# Antibody variants against a Rop-like nitrogen fixation protein

The target is a Rop-like family nitrogen fixation protein from Hyphomicrobiales. Its site is mostly helical and rich in acidic side chains, with hydrophobic patches and a short loop.

Target sequence: MATNDDVTRKEQAFSAAARRFPLAELAIRRLMGRSEDFCDLCADLADAERALAGVPDKTVAHWEERKREWQELIDHIVSEVAEALAKSEGRGPGSTG

Starting antibody Fv: VH: QVQLVQSGAEVKKPGASVKVSCKASGYRFTSYGIHWVRQAPGQGLEWMGYITPFNGDTKYAQNFQDRVTMTRDTSISTAYMELSRLRSDDTAVYYCARGGAPSAFGELGYWGQGTTVTVSS VL: DIVMSQSPSSLSASVGDRVTITCKSSQSLGPDYDGKISLAWYQQKPGKSPKLLIYWASSRESGVPDRFSGSGSGTDFTLTISSLQPEDFATYYCQQSDYLVTFGQGTKLEIK

A model of the two together, with the target as the first chain:
């Protein structure tokens, strides 16, 4: 049985993915239920978004660089989530349907 | 569990290069930066730089900028640090460590076992 | 670069003592919007890799005993061991990651 921390982390991971793919909530839940790698991917998305939100808006060179690094990671993770969802729903290359 | 396993000890002559590997397991390699930190005998910890594995971007400490190259191979979850033009004061234990995601931020919760590099003149 | 200065460089103490190690940064380590300060403390025993004790100035890493605590803000930070144990004989490092990464020079804790 998962701990309270595990449940909270999975809920945060789901919420992060669902915000980016709101029409795919059921697919996200199904894939998270059968793939620990996908759960970890969504959890990484949630962590990266939280980190970006923590960076102050001040115009200081190292804060701007930190924001850019977080945004680039987020963009990469979002594209991986999209690919995983497409494959799980048969939408990848070779899909008929 | 997160684990970082480094390559074995090296003995080098001045002027040579050394390349240390750090194989990661137990987490998504591309989501976390890898930092390199060295420690000369009897000395403190000295940060050398980091690499962001998903795209290969690096940031180096100024005093290593000319001599260090950090790379990674995402297909085998392995980071590398190469230090060139070695001199005797490069004798140290070299550590890899995992930072936060992404690892511009150095909460280094996981460390490799260290790789001893000896440069004898 | 942000310079981190630790004091003392070394100290001797007895089992059961309260020990305080200080770390001073050359620039203020400002909190982010979540109030997190990128300041960490590490323990290193001879022949071993460093071990993260405290992150975000005051958060204890998983598995670290309650006797370790961190505090501070701005430029002044402390690591406190409330009741020293024999296994706490080690060198302690502070580390900032507000801009790049720098470590303090270390504090060697010897047990009498």
């Amino acid at each position: 049985m998962a701990t309270n921390d595990d449940v909270t982390r999975k809920e945060q991971a789901f919420s992060a993915a669902a915000r980016r793919f709101p029409l795919a909530e059921l697919a996200i839940r199904r894939l998270m239920g059968r793939s620990e790698d996908f759960c970890d991917l969504c959890a990484d998305l949630a962590d990266a978004e939280r980190a970006l939100a923590g960076v102050p808006d001040k115009t200081v060179a190292h804060w701007e660089e930190r924001k850019r690094e977080w945004q680039e990671l987020i963009d990469h993770i979002v594209s991986e989530v999209a690919e995983a969802l497409a494959k799980s729903e048969g939408r990848g290359p070779g899909s008929t349907g | 569990q997160v684990q970082l396993v480094q390559s074995g000890a090296e003995v080098k002559k001045p002027g040579a290069s050394v390349k240390v590997s750090c194989k990661a397991s137990g987490y998504r390699f591309t989501s976390y930066g890898i930092h390199w930190v060295r420690q000369a005998p009897g000395q403190g910890l000295e940060w050398m730089g980091y690499i962001t594995p998903f795209n290969g971007d690096t940031k180096y400490a100024q005093n290593f900028q000319d001599r260090v190259t950090m790379t990674r191979d995402t297909s085998i979850s392995t980071a590398y640090m190469e230090l060139s033009r070695l001199r005797s004061d490069d004798t140290a234990v070299y550590y890899c460590a995992r930072g936060g995601a992404p690892s511009a931020f150095g909460e280094l919760g996981y460390w490799g076992q260290g790789t001893t590099v000896t440069v004898s003149s | 670069d942000i310079v981190m200065s630790q004091s003392p460089s070394s100290l001797s103490a007895s089992v059961g003592d309260r020990v305080t190690i200080t770390c001073k940064s050359s620039q203020s380590l400002g909190p982010d919007y979540d109030g997190k300060i990128s300041l960490a403390w590490y323990q290193q025993k001879p022949g071993k890799s460093p071990k993260l004790l405290i992150y975000w100035a005051s958060s204890r890493e998983s598995g670290v005993p309650d006797r370790f605590s961190g505090s501070g803000s701005g430029t002044d930070f402390t690591l406190t061991i409330s009741s020293l144990q024999p296994e706490d004989f080690a060198t302690y490092y502070c580390q900032q990651s507000d801009y790049l990464v720098t470590f303090g020079q270390g504090t060697k804790l010897e047990i009498k």

All structures and binding outcomes here come from prediction, and none has been measured. Binder residues are marked HC (heavy chain) or LC (light chain), and unmarked residues are the target's. Numbering is sequential along each chain, not by an antibody scheme. Each trial starts from the parent, the best design so far.

## 1. HC T52→Q and HC G99→V

Neither original residue has a steady target contact. With both replacements, the complex is predicted to form more readily, and the variant becomes the parent. HC Q52 only grazes E69, HC V99 has no steady partner, and HC P102 loses its packing against W70 and L73. These contacts do not explain the gain.

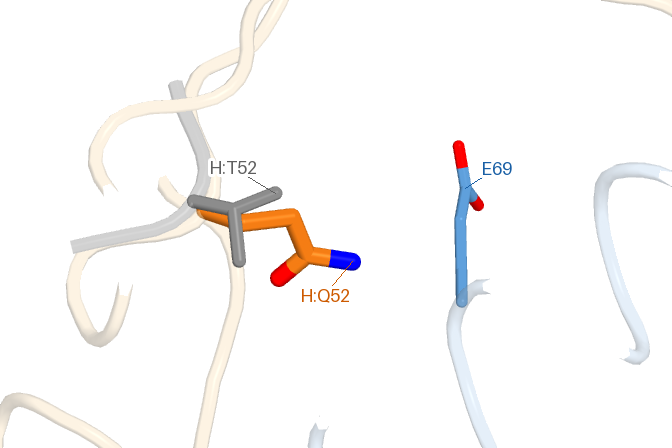
HC T52→Q near E69, with the old side chain gray, the new one orange and target residues blue. In every panel, a dashed line is a polar contact in that particular model; the text counts only contacts that most of the models share.

## 2. HC R28→K and LC Y99→S

HC R28 forms salt bridges with D44 and E80 and lies against D40 and L41, while LC Y99 rests on H62. Relative to the parent, the pair is predicted to strongly disfavor complex formation. No reliable pose emerges. Lysine keeps the charge but may not reproduce arginine's branched hydrogen bonding, though either replacement could be responsible.

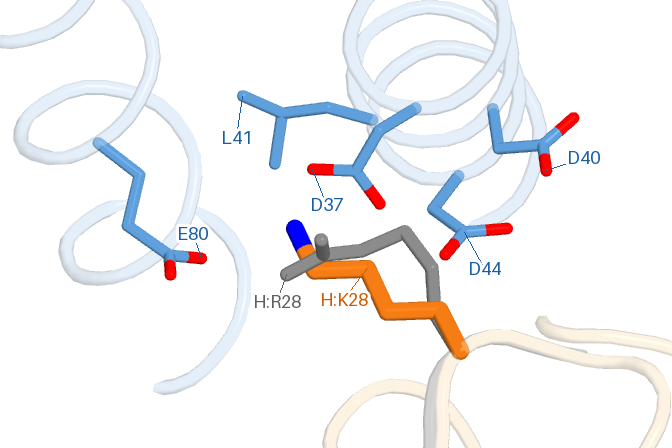
HC R28→K, overlaid on the parent's pose, near D40, L41, D44 and E80.

## 3. HC R28→T and HC F105→P

HC R28 pairs with D44 and E80, and HC F105 leans on R66. Of the two designs, the parent is by far the better predicted binder. The variant cannot be placed with confidence. Threonine removes a charge suited to the acidic surface, and proline may distort CDR-H3.

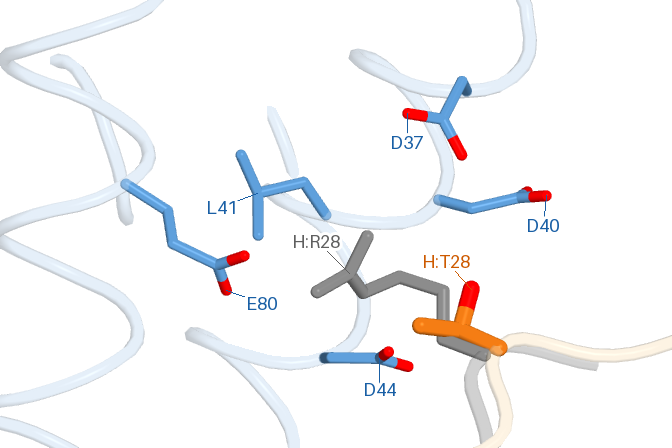
HC R28→T, overlaid on the parent's pose, near D40, L41, D44 and E80.

## 4. HC S31→R and HC F54→S

HC S31 hydrogen-bonds to D44, and HC F54 covers E72, L73 and H76. The computed effect on binding is strongly unfavorable, and the pose is uncertain. Serine probably cannot fill the ring's place, while arginine may be hard to accommodate despite its complementary charge.

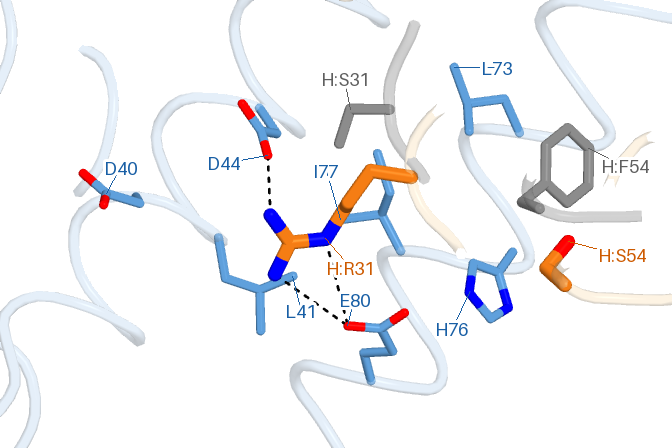
HC S31→R and HC F54→S near D44, L73, H76 and E80.

## 5. HC A104→G

HC A104 only brushes W70. In the prediction, this replacement hurts binding badly and leaves no dependable pose. So small a contact hardly explains the loss; glycine's flexibility may instead unsettle CDR-H3.

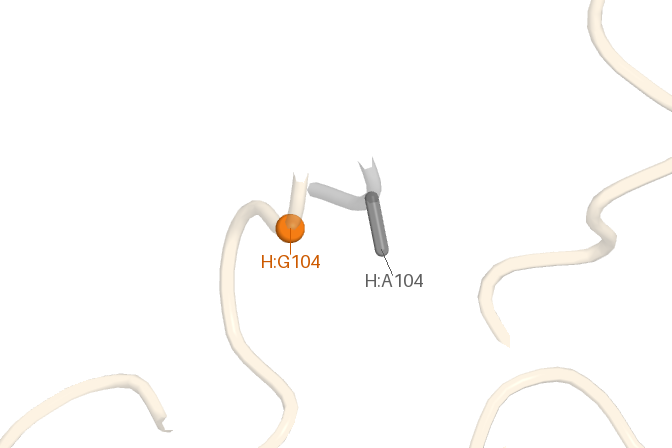
HC A104→G, with no target residue close enough to draw.

## 6. HC S31→H

HC S31 touches and hydrogen-bonds to D44. Following the replacement, the target is expected to be bound far better, and this variant becomes the parent. Histidine keeps the D44 bond, adds one to E80 and packs against I77 and E80. HC T30 gains a hydrogen bond to H76, while HC R28 loses its D40 packing and D44 salt bridge. The gain likely comes from a ring that spans both acids and covers hydrophobic surface.

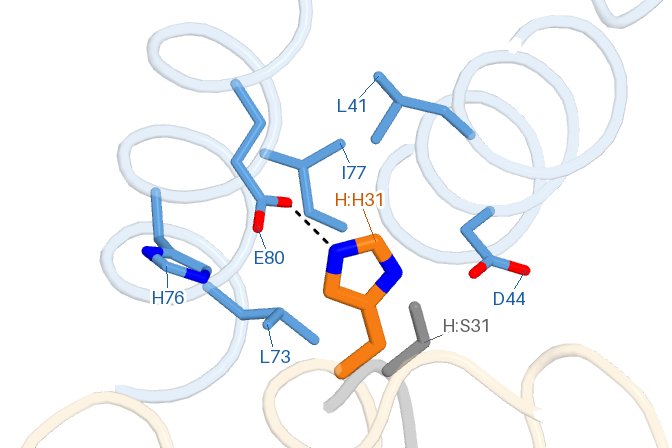
HC S31→H near D44, H76, I77 and E80.

## 7. HC S103→A and LC D98→Q

HC S103 sits against A51, and LC D98 makes a backbone hydrogen bond with R66. With these replacements, the complex is predicted to form much less readily. HC A103 gains packing and a backbone bond with W70, but LC Q98 only skims H62 and R66, and LC Y33 loses its backbone bond to G54. A loosened light chain may account for the loss.

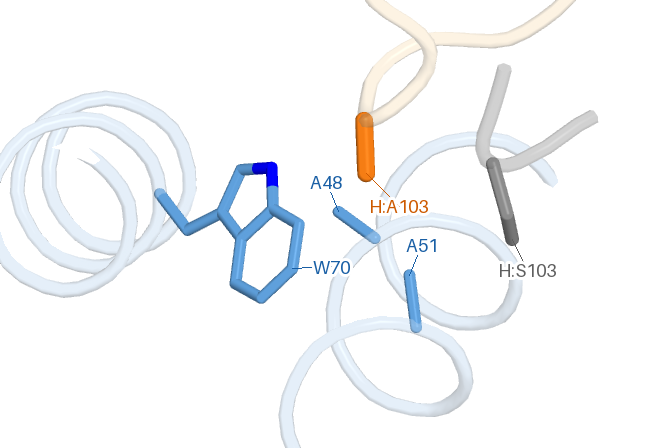
HC S103→A near A48, A51 and W70, with the parent overlaid on the new pose.

## 8. HC S103→L and LC Y33→Q

HC S103 touches A51. LC Y33 lies along the G54–D57 loop, hydrogen-bonding to the backbone at both ends. Relative to the parent, the pair strongly disfavors the modelled complex. HC L103 reaches A48 and L73, while LC Q33 retains only packing with P56 and D57. The reduced loop contact is a plausible cause, though leucine's bulk may contribute.

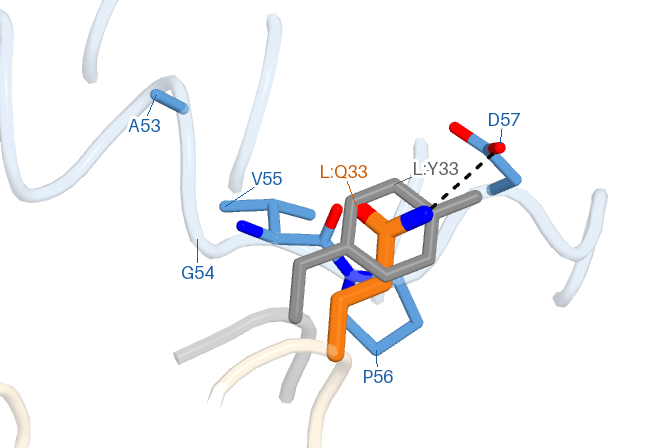
LC Y33→Q near G54, V55, P56 and D57.

## 9. HC H31→M and HC S103→N

HC H31 bridges D44 and E80, and HC S103 touches A51. The parent is much the better predicted binder of the two. HC M31 still meets D44 and I77 but makes neither hydrogen bond, HC N103 contacts D47, and HC R28 loses a salt bridge with D37. Packing alone probably cannot replace histidine's polar bonds, although the replacements are not separated.

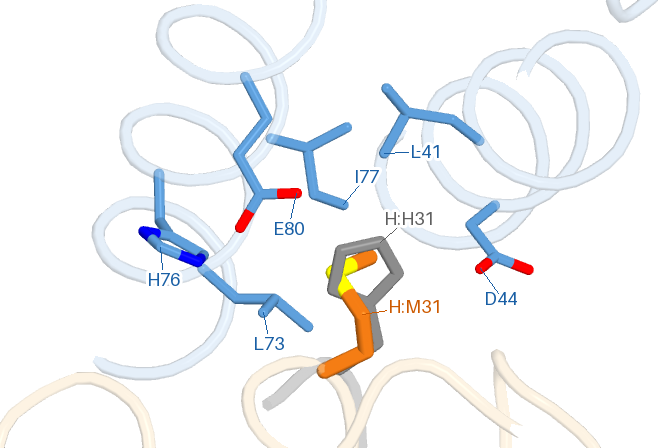
HC H31→M near D44, I77 and E80.

## 10. HC Y32→H and HC F105→L

HC Y32 hydrogen-bonds to D44, and HC F105 rests on R66. The computed effect on binding is roughly null, so the parent stays. HC H32 has no steady contact, while HC L105 still meets R66. HC P102 picks up D44, and HC S103 shifts from A51 to W70. Gains and losses may cancel.

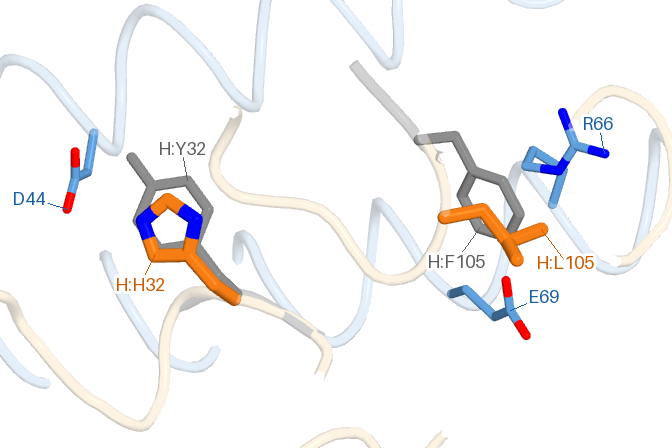
HC F105→L and HC Y32→H near D44, R66 and E69.

## 11. HC F105→L and LC G30→P

HC F105 lies against R66, and LC G30 has no steady partner. The pair seems to help predicted binding, and both replacements carry forward. HC L105 adds a backbone hydrogen bond with R66, and LC P30 packs against W63. HC P102 gains D44 packing and a backbone bond with W70, HC S103 again shifts to W70, and HC N55 loses a bond to E72. Proline may steady CDR-L1 while leucine lets CDR-H3 settle, but neither is tested alone.

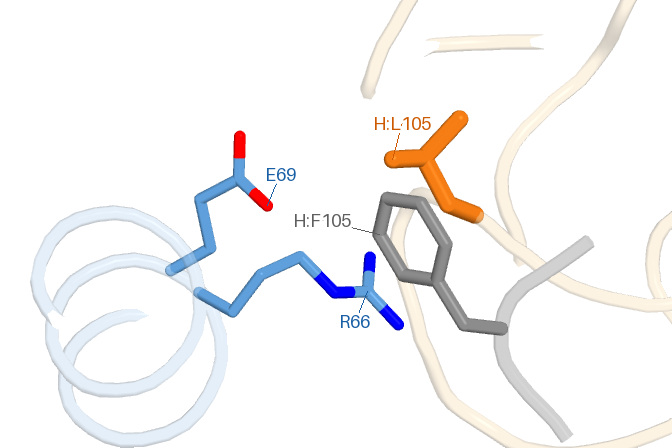
HC F105→L near R66 and E69.

## 12. HC T30→Q and LC Y99→S

HC T30 hydrogen-bonds to H76, and LC Y99 touches H62. The target is expected to be bound about as well as by the parent, which is retained. HC Q30 only grazes L73, H76 and E80, while LC S99 still meets H62. Both positions appear tolerant, which points to HC R28→K as the likelier problem in trial 2, although that parent differs.

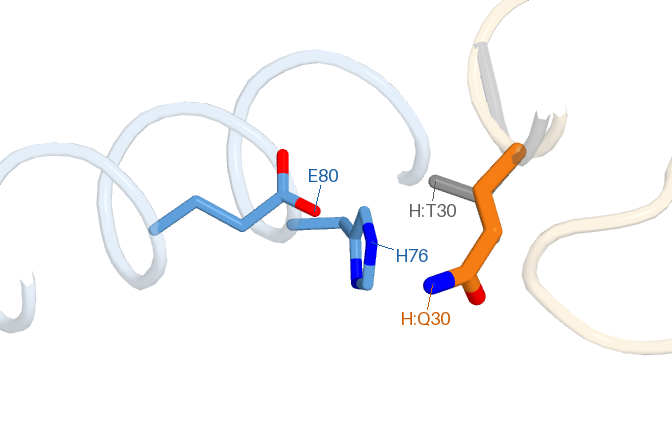
HC T30→Q near H76 and E80.

## 13. HC F54→E and HC P102→M

HC F54 covers E72, L73 and H76. HC P102 touches D44 and D47 and has a backbone bond with W70. With both replaced, the complex is predicted to form far less readily. HC M102 packs more broadly, but HC E54 keeps only its H76 packing and puts a negative charge beside E72. Repulsion and loss of the ring, also missing in trial 4, are likely contributors.

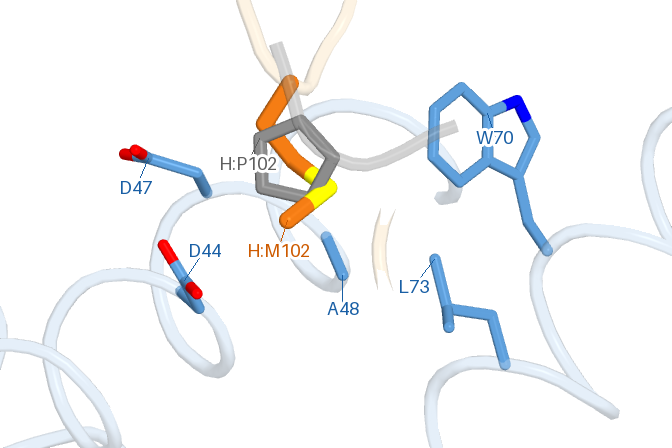
HC P102→M near D44, D47, A48, W70 and L73.

## 14. HC Y50→N

HC Y50 hydrogen-bonds to E69. The replacement leaves predicted complex formation about unchanged, and the parent stays. HC N50 has no steady contact, but HC K59 gains a salt bridge with E69, which may compensate.

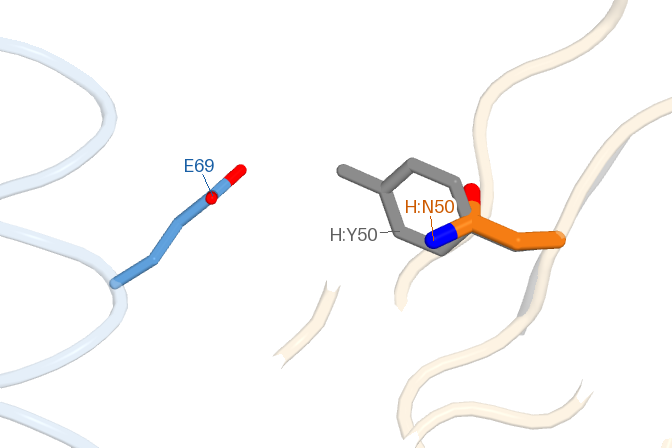
HC Y50→N near E69.

## 15. HC S103→W

HC S103 rests on W70. Of the two designs, the parent is the better predicted binder. Tryptophan contacts D47, A51 and W70, and new salt bridges appear elsewhere, yet the backbone bonds of HC P102 with W70 and HC L105 with R66 disappear. The large ring may unseat CDR-H3.

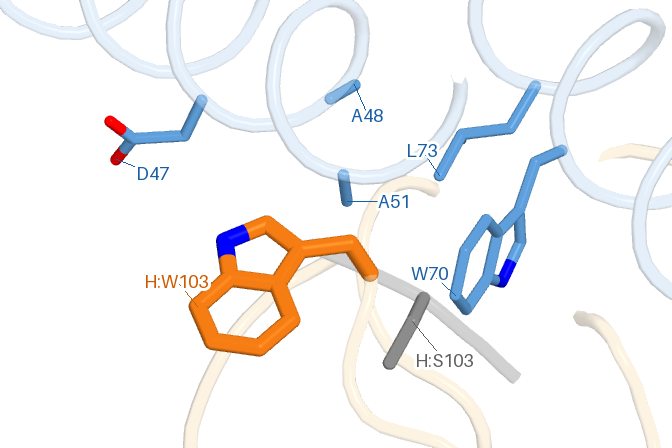
HC S103→W near D47, A51 and W70.

## 16. HC D57→E and LC D98→P

HC D57 lies near the like-charged E72, and LC D98 hydrogen-bonds to H62 and W63. The computed effect on binding is strongly unfavorable. HC E57 pairs with R68 but sits close to E65, E69 and E72. LC P98 keeps only W63 packing, and backbone bonds elsewhere with G54, R66 and W70 are lost. Repulsion and missing hydrogen bonds may both matter.

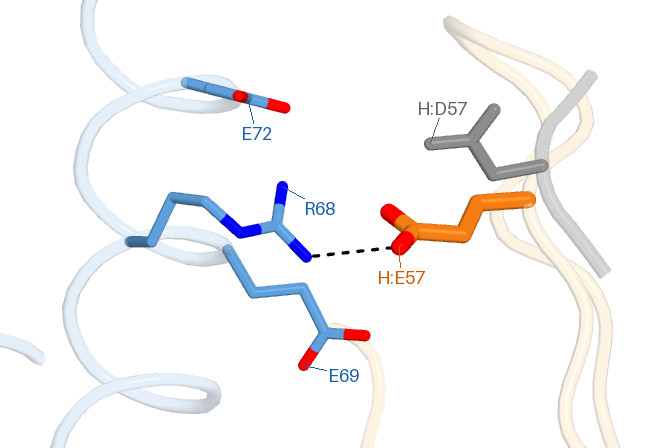
HC D57→E near R68, E69 and E72.

## The resulting design and what the target favors

The best design comes from trial 11 and is predicted to bind far better than the start, with a confidently modelled interface. It carries HC S31→H, HC T52→Q, HC G99→V, HC F105→L and LC G30→P.

Final sequence: VH: QVQLVQSGAEVKKPGASVKVSCKASGYRFTHYGIHWVRQAPGQGLEWMGYIQPFNGDTKYAQNFQDRVTMTRDTSISTAYMELSRLRSDDTAVYYCARVGAPSALGELGYWGQGTTVTVSS VL: DIVMSQSPSSLSASVGDRVTITCKSSQSLPPDYDGKISLAWYQQKPGKSPKLLIYWASSRESGVPDRFSGSGSGTDFTLTISSLQPEDFATYYCQQSDYLVTFGQGTKLEIK

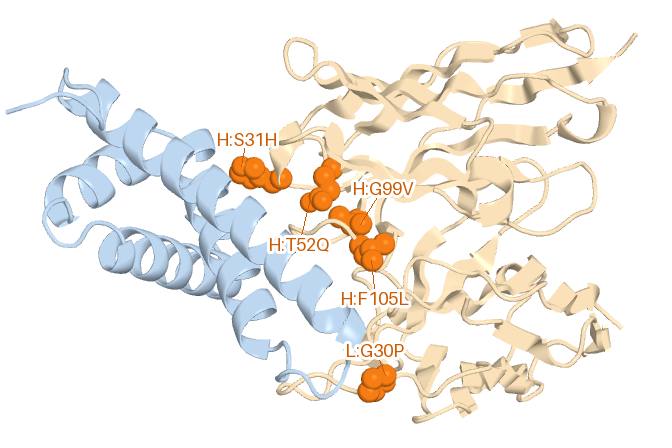
The final complex, with the target pale blue, the binder pale orange and side chains that differ from the start as orange spheres.

The predictions favor hydrogen-bond donors and positive charge facing the target's acids: most clearly HC H31 between D44 and E80, and probably HC R28 at D37 and E80. Paired replacements also support aromatic rings at HC F54, over L73 and H76, and LC Y33, along the target's loop, as well as polar LC D98 beside H62 and W63. HC L105 and LC P30 are favored together, supplying nonpolar packing against R66 and W63.

HC T30, HC Y50 and LC Y99 appear to tolerate change. The predictions argue against glycine at HC 104, added acidic side chains near E72, and replacing HC S103, although only tryptophan is tested alone there. They favor keeping the backbone hydrogen bonds with G54, R66 and W70 over simply adding bulk.